The target is the serine/threonine-protein kinase RsbW from Eubacteriales.

Target sequence: MSEVIKMQFPAKREYIKAIRLAVSGIACNIDYNIDEIEDLKACVAEACILFLCRQASDGLEITLGCDDAIRVSVRGTGNMKMCEECTDCTGFSEEISRLMIESLSDDADFHEENGVLQEVTFSKKPMVQ

Starting antibody Fv, numbered sequentially along each chain: VH: QVQLQQSDAELVKPGASVKISCKASGYGVILDRIHWVKQKPEQGLEWIGYILPLDGETKYNEKFKGKATLTADKSSSTAYMQLNSLTSEDSAVYFCKMGSTHYWGQGTTLTVSS VL: DIVMTQSQKFMSTSLGNRVSVTCKASQNVTISFAWFQQKPGQSPKTLIYSAIFRQSGVPDRFTGSGSGTDFTLTINNVQSEDLAEYFCQQSFYEPHTFGGGTKLEIK

Folding the sequences together gives this model.
Amino acid sequence: MSEVIKMQFPAKREYIKAIRLAVSGIACNIDYNIDEIEDLKACVAEACILFLCRQASDGLEITLGCDDAIRVSVRGTGNMKMCEECTDCTGFSEEISRLMIESLSDDADFHEENGVLQEVTFSKKPMVQ
Amino acid sequence: QVQLQQSDAELVKPGASVKISCKASGYGVILDRIHWVKQKPEQGLEWIGYILPLDGETKYNEKFKGKATLTADKSSSTAYMQLNSLTSEDSAVYFCKMGSTHYWGQGTTLTVSS
Amino acid sequence: DIVMTQSQKFMSTSLGNRVSVTCKASQNVTISFAWFQQKPGQSPKTLIYSAIFRQSGVPDRFTGSGSGTDFTLTINNVQSEDLAEYFCQQSFYEPHTFGGGTKLEIK
Repeated sequence: MSEVIKMQFPAKREYIKAIRLAVSGIACNIDYNIDEIEDLKACVAEACILFLCRQASDGLEITLGCDDAIRVSVRGTGNMKMCEECTDCTGFSEEISRLMIESLSDDADFHEENGVLQEVTFSKKPMVQ
Repeated sequence: QVQLQQSDAELVKPGASVKISCKASGYGVILDRIHWVKQKPEQGLEWIGYILPLDGETKYNEKFKGKATLTADKSSSTAYMQLNSLTSEDSAVYFCKMGSTHYWGQGTTLTVSS
Repeated sequence: DIVMTQSQKFMSTSLGNRVSVTCKASQNVTISFAWFQQKPGQSPKTLIYSAIFRQSGVPDRFTGSGSGTDFTLTINNVQSEDLAEYFCQQSFYEPHTFGGGTKLEIK
């Protein structure tokens, strides 16, 4: 039976560390090594940045599907706008964020609706030896 | 290890309805969108829509609103597509596809014949 | 709807050659773009997703490139099993739309 965990946060940079820690804490219950946990933390952080800097949202909803591995979903909530001139997003590149998530996860989906990013989903398999 | 298993081919009469199933297996699959695609030989591939089994969220290509109804059973990780008021134009192969893992089901052939 | 145009409906090549299948989107779709391979009687198989990422199990002789409106699937060192139809798809705008396909024949 997969367990589903949902967390809701205001869409603010100051909560990204808390979100990373929550994912890390949940992932520690599964047979991930340290590098895999760091990859999951990096992916969730980059996904959150997309909803701060590309699709500026009022809130973030993080959903985890847990059993032998973790699937993570990050969804923007509330009003969403393209953030073309946000000063807090200096150096932001959507392509780099997507590349990092794709490279550090085993699969990923960037769900858009008419050019508006709605949800980023990714998963990683633990490397069991 | 995500796999999609679709129901068997159907032969039906015009005006009937049919329900095609797509069972997903793997970890966390209820968080992933299951897309449906129609293929006719001369008309290529058409996206029908998706369903998210976690909460039943659906989206439809406007061309298929009223024709297709997408549902899911979260406990069995199974998506369903019902096609109504069938005509010969609905004869096609129908596929389901996972959004994040990019795997396709094996396809379900629908033949609408009098 | 975003029109995905594969101007080459048929292509013919020889074993070991390099071929490029192209696809043009009528609007900018960023990298929300995929390539599929379909052999007769089979379901499509994802080759490339997010424009450049190779699906697990796909040989590295398949590469995707491009972003925005112009996309290319390159097949290096073509093998006999590459006889198939190749489709592009954008998923940036709804409805998601596919190209008309390119049939690759091997002499």

Every structure here is a prediction, and every binding outcome is inferred from those structures without any measurement.

## Round 1

Heavy-chain Arg33→Asn + light-chain Ile31→Tyr is predicted to impair binding severely, and the variant has no reliable pose. In the incumbent, Arg33 in CDR-H1 lies against target His111 and forms a salt bridge with Glu119, while Ile31 in CDR-L1 rests on the target's helical Arg98. Short, neutral asparagine cannot keep that bridge, and tyrosine needs more room than isoleucine. Either could be responsible.

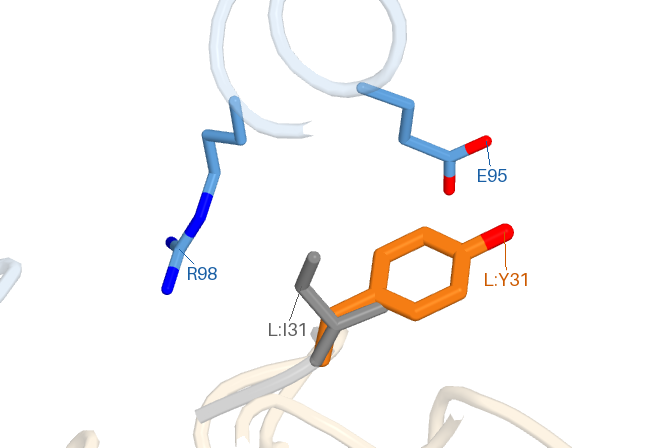
Light-chain Ile31→Tyr is overlaid on the earlier pose near target Glu95 and Arg98, with the old side chain gray, the new one orange and target residues blue. Here and below, any dashes link polar atoms that lie close in one sampled model; a bond that most other predictions lack is treated as absent in the text.

## Round 2

With heavy-chain Tyr50→Leu + heavy-chain Leu54→Phe + light-chain Tyr93→Phe, predicted binding is much weaker. No dependable complex emerges, so only the old contacts offer clues. Tyr50 in CDR-H2 hydrogen-bonds to target His111 and Glu113, which a leucine side chain cannot do. Leu54 meets target Val4, and Tyr93 in CDR-L3 covers the target's Asn114–Gly115 loop. The lost hydrogen bonds are a plausible cause, though not an isolated one.

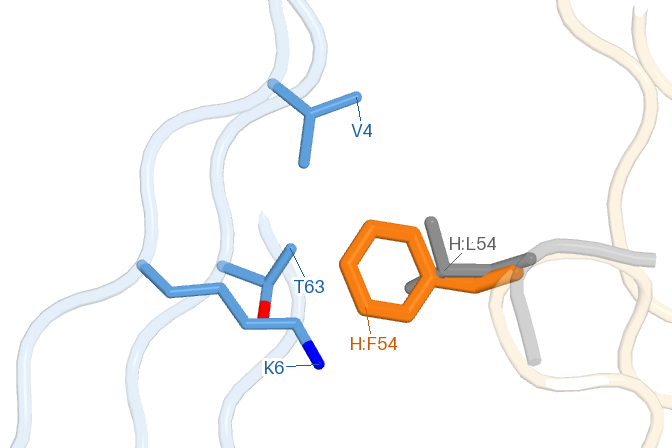
Heavy-chain Leu54→Phe is overlaid on the earlier pose near target Val4, Lys6 and Thr63.

## Round 3

Heavy-chain Tyr27→Phe + heavy-chain Gly28→Leu + heavy-chain Leu31→Arg leaves predicted binding sharply reduced, with the placement uncertain. All three sit in CDR-H1, where Tyr27 touches target Ala69 and Lys125, the Gly28 backbone hydrogen-bonds to Arg71, and Leu31 lies across Thr63, Gly65 and Arg71. Arginine at heavy-chain 31 would bring a positive charge beside target Arg71, which may be the trouble.

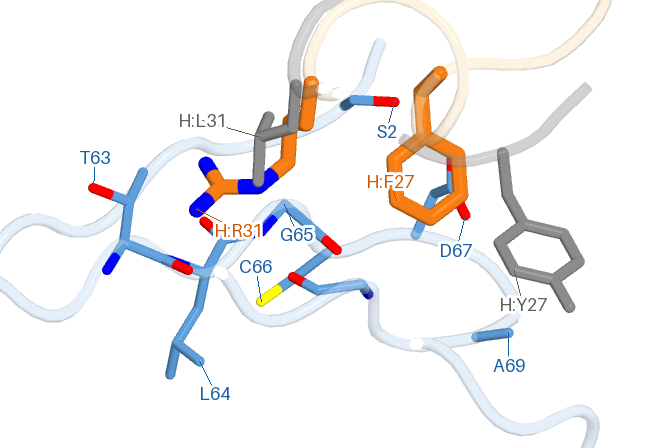
Heavy-chain Leu31→Arg and Tyr27→Phe are overlaid on the earlier pose near target Thr63, Gly65, Ala69 and Arg71.

## Round 4

After heavy-chain Arg33→Gln + light-chain Tyr49→Asn, predicted binding is far weaker, and the antibody finds no convincing position. Glutamine is longer than asparagine but equally unable to form a salt bridge with target Glu119. The framework residue Tyr49 also gives up the ring that lay against target Glu102. The missing charge is a suspect shared with round 1.

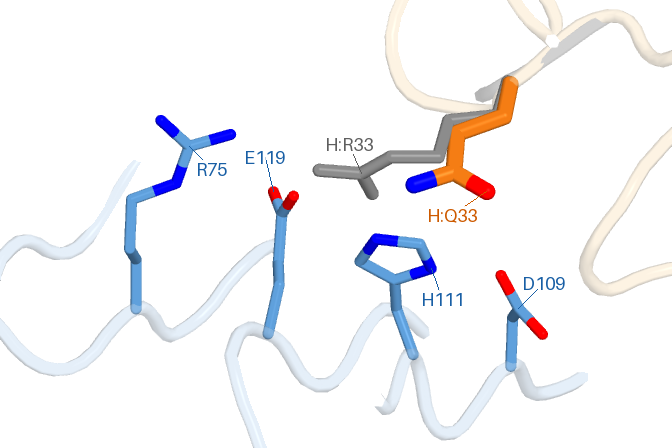
Heavy-chain Arg33→Gln is overlaid on the earlier pose near target Arg75, His111 and Glu119.

## Round 5

Heavy-chain Leu54→Val + light-chain Ser32→Thr + light-chain Phe92→Ile is predicted to impair binding greatly. The pose is unresolved. In the incumbent, Ser32 hydrogen-bonds to target Arg98 and Glu112, while Phe92 covers Glu112 and Gly115 and bonds backbone to backbone with Gly115. Branching close to the backbone might disturb these neighboring contacts, and valine may fall short of target Val4.

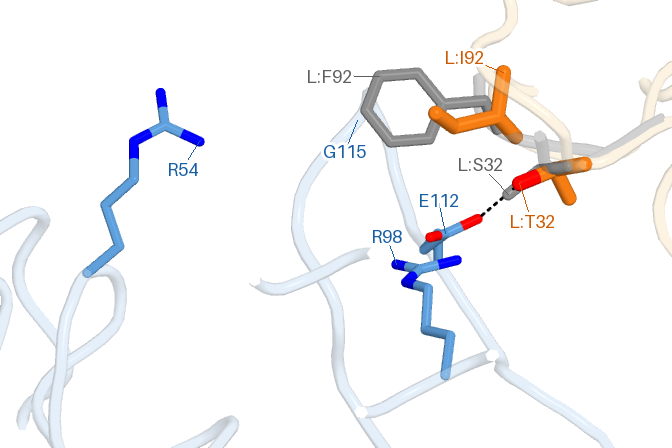
Light-chain Phe92→Ile and Ser32→Thr are shown with target Arg54, Arg98, Glu112 and Gly115.

## Round 6

Predicted binding is greatly reduced by heavy-chain Arg33→Tyr + light-chain Tyr93→Gln, and no trustworthy pose results. Tyrosine could in principle stack with target His111, but offers Glu119 no countercharge. Gln93 removes the ring beside target Asn114 and Gly115. Every replacement of Arg33 has now accompanied a large loss, suggesting that its charge matters, although it has never changed alone.

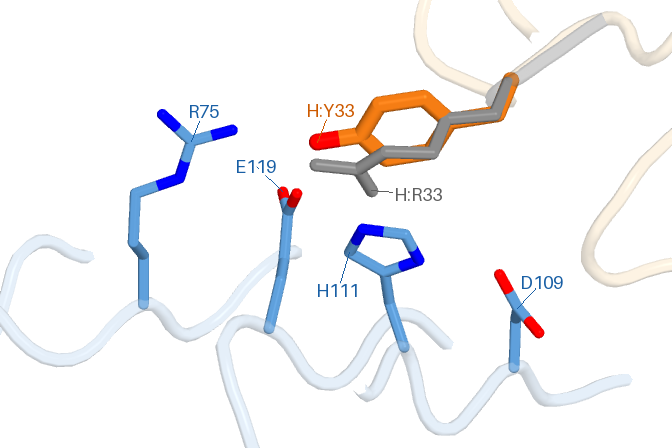
Heavy-chain Arg33→Tyr is overlaid on the earlier pose near target Arg75, His111 and Glu119.

## Round 7

Heavy-chain Tyr27→Phe + light-chain Tyr49→Leu is predicted to improve binding. Without the hydroxyl, Phe27 keeps target Ala69, trades Lys125 for Asp68, and hydrogen-bonds to Arg71 through its backbone. Leu49 only grazes target Glu102. Elsewhere, heavy-chain Ser100 loses its bond to target Asp107, and light-chain Phe53 leaves target Leu99. A better-seated CDR-H1 may outweigh these losses, but the credit cannot be divided. Both changes enter the incumbent.

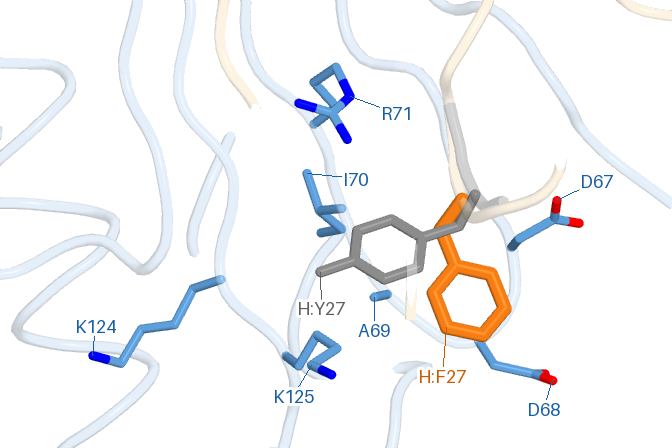
Heavy-chain Tyr27→Phe is shown with target Asp68, Ala69, Arg71 and Lys125.

## Round 8

With heavy-chain Gly28→Asn + heavy-chain Thr101→Leu, predicted binding is much weaker, and the complex is poorly defined. Gly28 had a backbone bond to target Arg71, and Thr101 in CDR-H3 touched target Asp107. Asparagine might pay a cost for burying its polar amide, while leucine would set a larger, nonpolar group against a carboxylate. Neither explanation is tested separately.

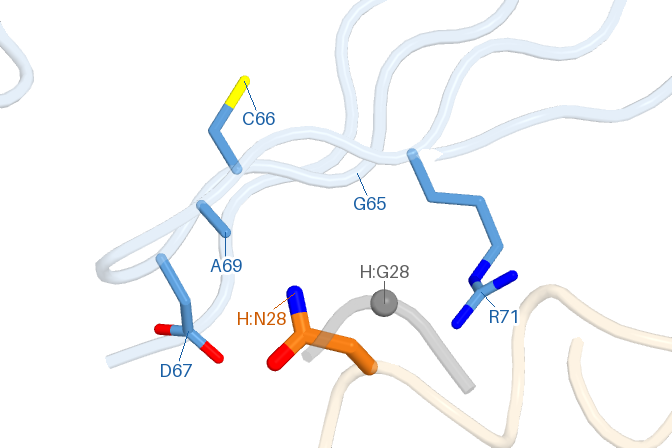
Heavy-chain Gly28→Asn is overlaid on the earlier pose near target Gly65, Asp67, Ala69 and Arg71.

## Round 9

Heavy-chain Leu52→Val + heavy-chain Ser100→Thr + light-chain Tyr93→Leu is predicted to impair binding heavily, leaving no credible pose. Leu52 only brushed target Arg75 and Glu119. Ser100 hydrogen-bonded to target Arg71 and the Ala108 backbone, and threonine retains a hydroxyl. Leu93 removes the ring from the target's Asn114–Gly115 loop. The old contacts do not single out a cause.

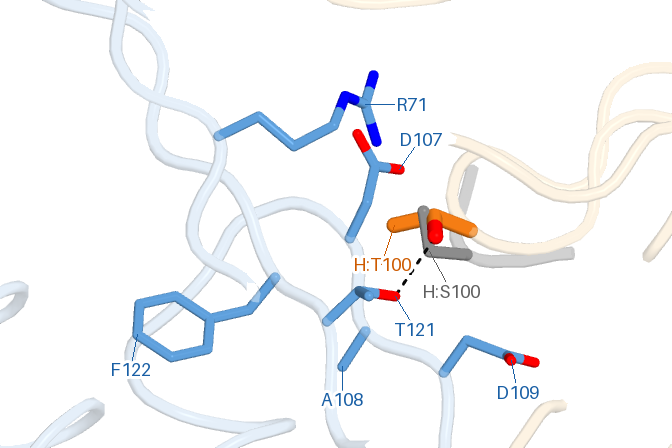
Heavy-chain Ser100→Thr is shown with target Arg71, Asp107, Ala108 and Asp109.

## Round 10

For light-chain Ser50→Thr + light-chain Tyr93→Pro, predicted binding is strongly reduced and the docking is unreliable. Ser50 in CDR-L2 hydrogen-bonds to target Glu102 in the incumbent, and an added methyl could misalign that bond. Proline removes the Tyr93 ring and constrains the CDR-L3 backbone, perhaps spoiling its fit to target Asn114 and Gly115.

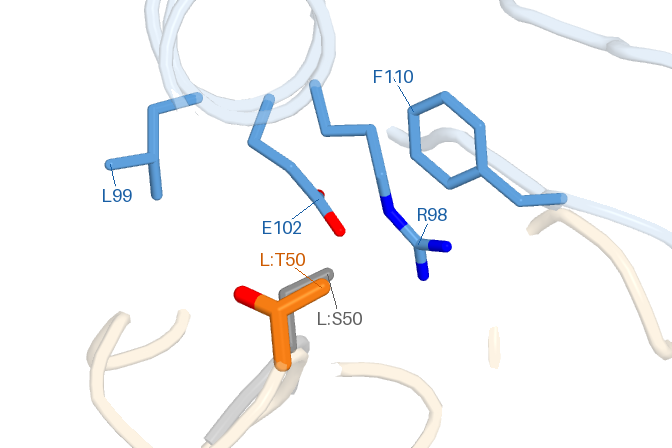
Light-chain Ser50→Thr is overlaid on the earlier pose near target Arg98, Leu99 and Glu102.

## Round 11

Heavy-chain Phe27→Asn + heavy-chain Asp55→Val leaves predicted binding essentially unchanged. Asn27 keeps target Ala69 and the backbone bond to Arg71, and touches Asp67 in place of Asp68. Position 55 stays peripheral, skimming target Lys6 instead of Arg75. Heavy-chain Ser100 loses its bond to target Arg71, and heavy-chain Thr101 leaves Asp107. A ring at position 27 seems dispensable here. The incumbent stays.

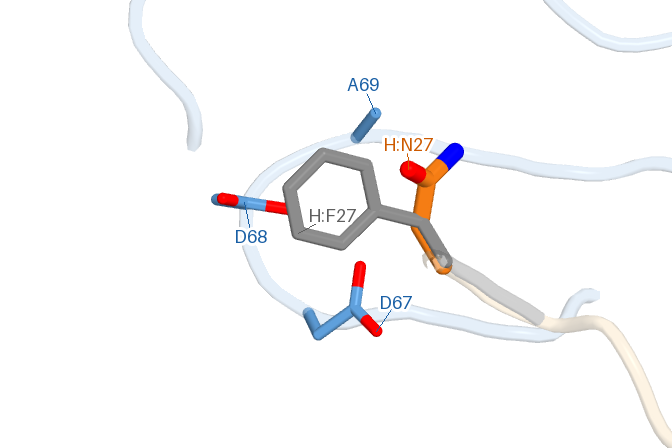
Heavy-chain Phe27→Asn is shown with target Asp67, Asp68 and Ala69.

## Round 12

Predicted binding is far weaker with heavy-chain Val29→Gly + light-chain Phe92→Leu, and no pose can be trusted. Val29 had little contact with target Arg71, but glycine could loosen CDR-H1. Leucine removes the flat ring over target Glu112 and Gly115. Together with round 5, this hints that light-chain 92 prefers an aromatic residue.

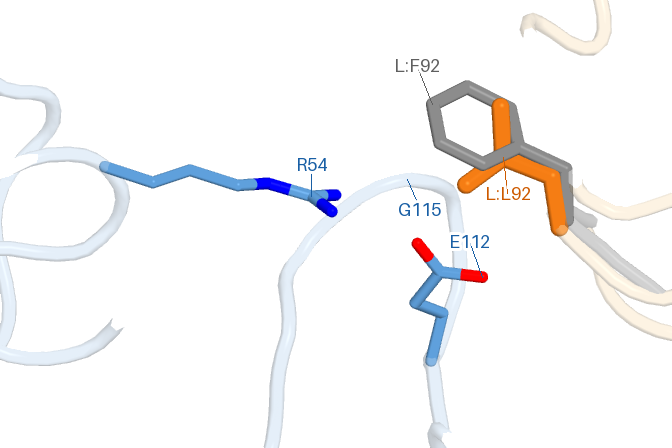
Light-chain Phe92→Leu is overlaid on the earlier pose near target Arg54, Glu112 and Gly115.

## Round 13

Heavy-chain Leu31→Thr + light-chain Ser91→His is predicted to impair binding. Leucine sat firmly against target Thr63, Gly65 and Arg71, whereas the shorter threonine makes only glancing contact. Ser91 hardly reached target Glu112, but His91 hydrogen-bonds to it, touches Phe110 and bonds to the Phe110 backbone. These new polar contacts apparently fail to compensate for the lost nonpolar packing.

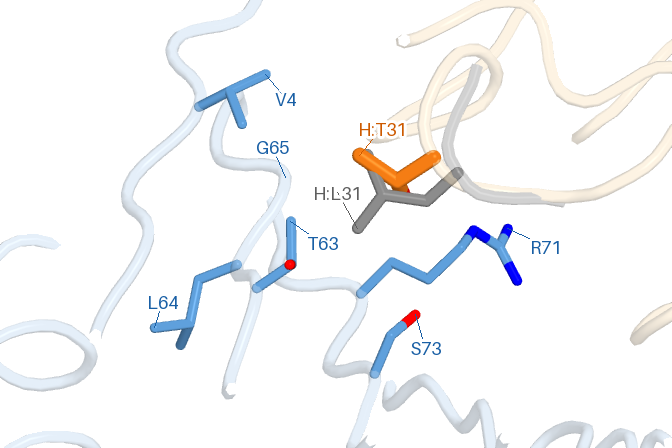
Heavy-chain Leu31→Thr is shown with target Val4, Thr63, Gly65, Arg71 and Ser73.

## Round 14

With heavy-chain Lys59→Gly + light-chain Glu94→Thr, predicted binding is stronger. Both old side chains faced target Glu113, Lys59 in a salt bridge and Glu94 as a nearby like charge. Gly59 makes no persistent contact, while Thr94 hydrogen-bonds through its backbone to target Asn114. Removing the repulsion may be worth more than the bridge.

Nearby contacts shift too: heavy-chain Phe27 reaches target Ile70, heavy-chain Arg33 fits closer to Glu119, and heavy-chain Ser100 regains its bond to Asp107. Both changes are carried forward.

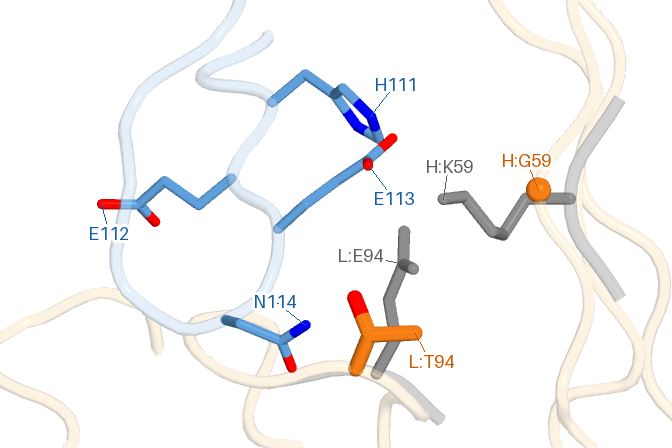
Light-chain Glu94→Thr and heavy-chain Lys59→Gly are shown with target His111, Glu112, Glu113 and Asn114.

## Round 15

After heavy-chain Gly28→Leu + heavy-chain Ser100→Thr + light-chain Phe92→Tyr, predicted binding is improved. Leu28 keeps the backbone bond to target Arg71 and spreads over Gly65, Cys66, Asp67, Ala69 and Arg71, filling space that glycine left empty. Heavy-chain Phe27 moves from target Ala69, Ile70 and Ser123 to Ser2, Glu3 and Val4. Thr100 loses serine's hydrogen bonds but lies along target Asp107, Ala108 and Asp109. Tyr92 preserves the aromatic contacts and adds a backbone bond to target Asn114.

The broader packing plausibly helps, though no change is isolated, and all three join the incumbent. Leu28 and Thr100 also appeared in the large losses of rounds 3 and 9, so their partners or the earlier background probably mattered there.

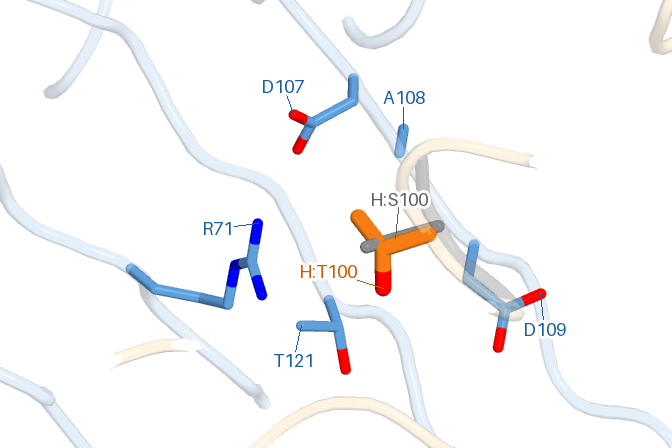
Heavy-chain Ser100→Thr is shown with target Arg71, Asp107, Ala108 and Asp109.

## Round 16

Heavy-chain Ile30→Asn + light-chain Ile52→Asn leaves predicted binding reduced. Ile30 lightly touched target Val4, and Ile52 in CDR-L2 rested on the target's helical Leu99. Neither asparagine holds a lasting contact. Heavy-chain Phe27 retreats from target Ser2, Glu3 and Val4 to Ala69 and Ser123, while light-chain His96 gains a bond to the target Glu112 backbone. Lost hydrophobic contact is a likely explanation, and the incumbent stays.

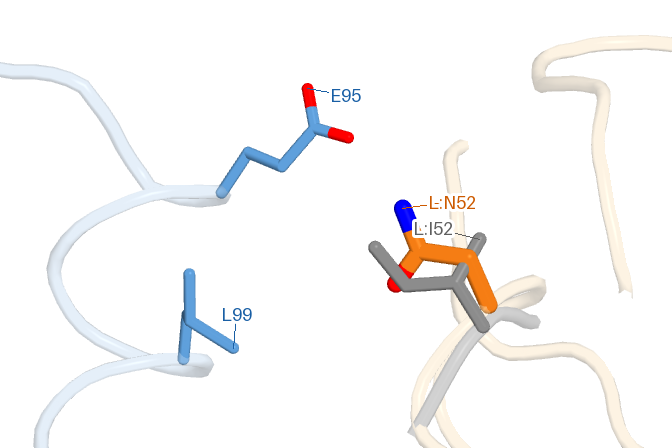
Light-chain Ile52→Asn is shown with target Glu95 and Leu99.

## The resulting design

The round 15 design is the best overall, with a confidently modelled interface and much stronger predicted binding than the start. It carries heavy-chain Tyr27→Phe + Gly28→Leu + Lys59→Gly + Ser100→Thr and light-chain Tyr49→Leu + Phe92→Tyr + Glu94→Thr.

Its sequence: VH: QVQLQQSDAELVKPGASVKISCKASGFLVILDRIHWVKQKPEQGLEWIGYILPLDGETGYNEKFKGKATLTADKSSSTAYMQLNSLTSEDSAVYFCKMGTTHYWGQGTTLTVSS VL: DIVMTQSQKFMSTSLGNRVSVTCKASQNVTISFAWFQQKPGQSPKTLILSAIFRQSGVPDRFTGSGSGTDFTLTINNVQSEDLAEYFCQQSYYTPHTFGGGTKLEIK

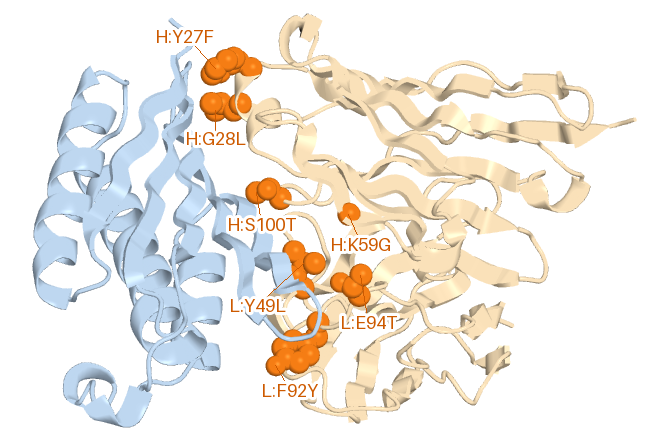
The final complex has the target in pale blue, the binder in pale orange and side chains that differ from the start as orange spheres.

## What the predictions favor

Because changes always came in groups, each preference is an inference. Against the target strand bearing Thr63 and Gly65, and neighboring Arg71, the predictions favor leucines at heavy-chain 28 and 31, with position 27 more tolerant. Target Glu119 appears to want the positive charge of heavy-chain Arg33, and target His111 and Glu113 the hydrogen-bonding ring of heavy-chain Tyr50. Compact threonines at heavy-chain 100 and 101 suit the target strand around Asp107.

On the light chain, the predictions favor tyrosines at 92 and 93 and a neutral residue at 94 along the target's Glu112–Gly115 stretch. Against the target helix, they favor serines at 32 and 50 for hydrogen bonds to Arg98 and Glu102, and a hydrophobic residue at 52 for Leu99.

The changes to avoid are neutralizing heavy-chain Arg33, shortening or charging heavy-chain Leu31, removing the ring at light-chain 92, replacing light-chain Tyr93, and making the nonpolar edge contacts polar. An acid at light-chain 94, beside target Glu113, also appears unfavorable.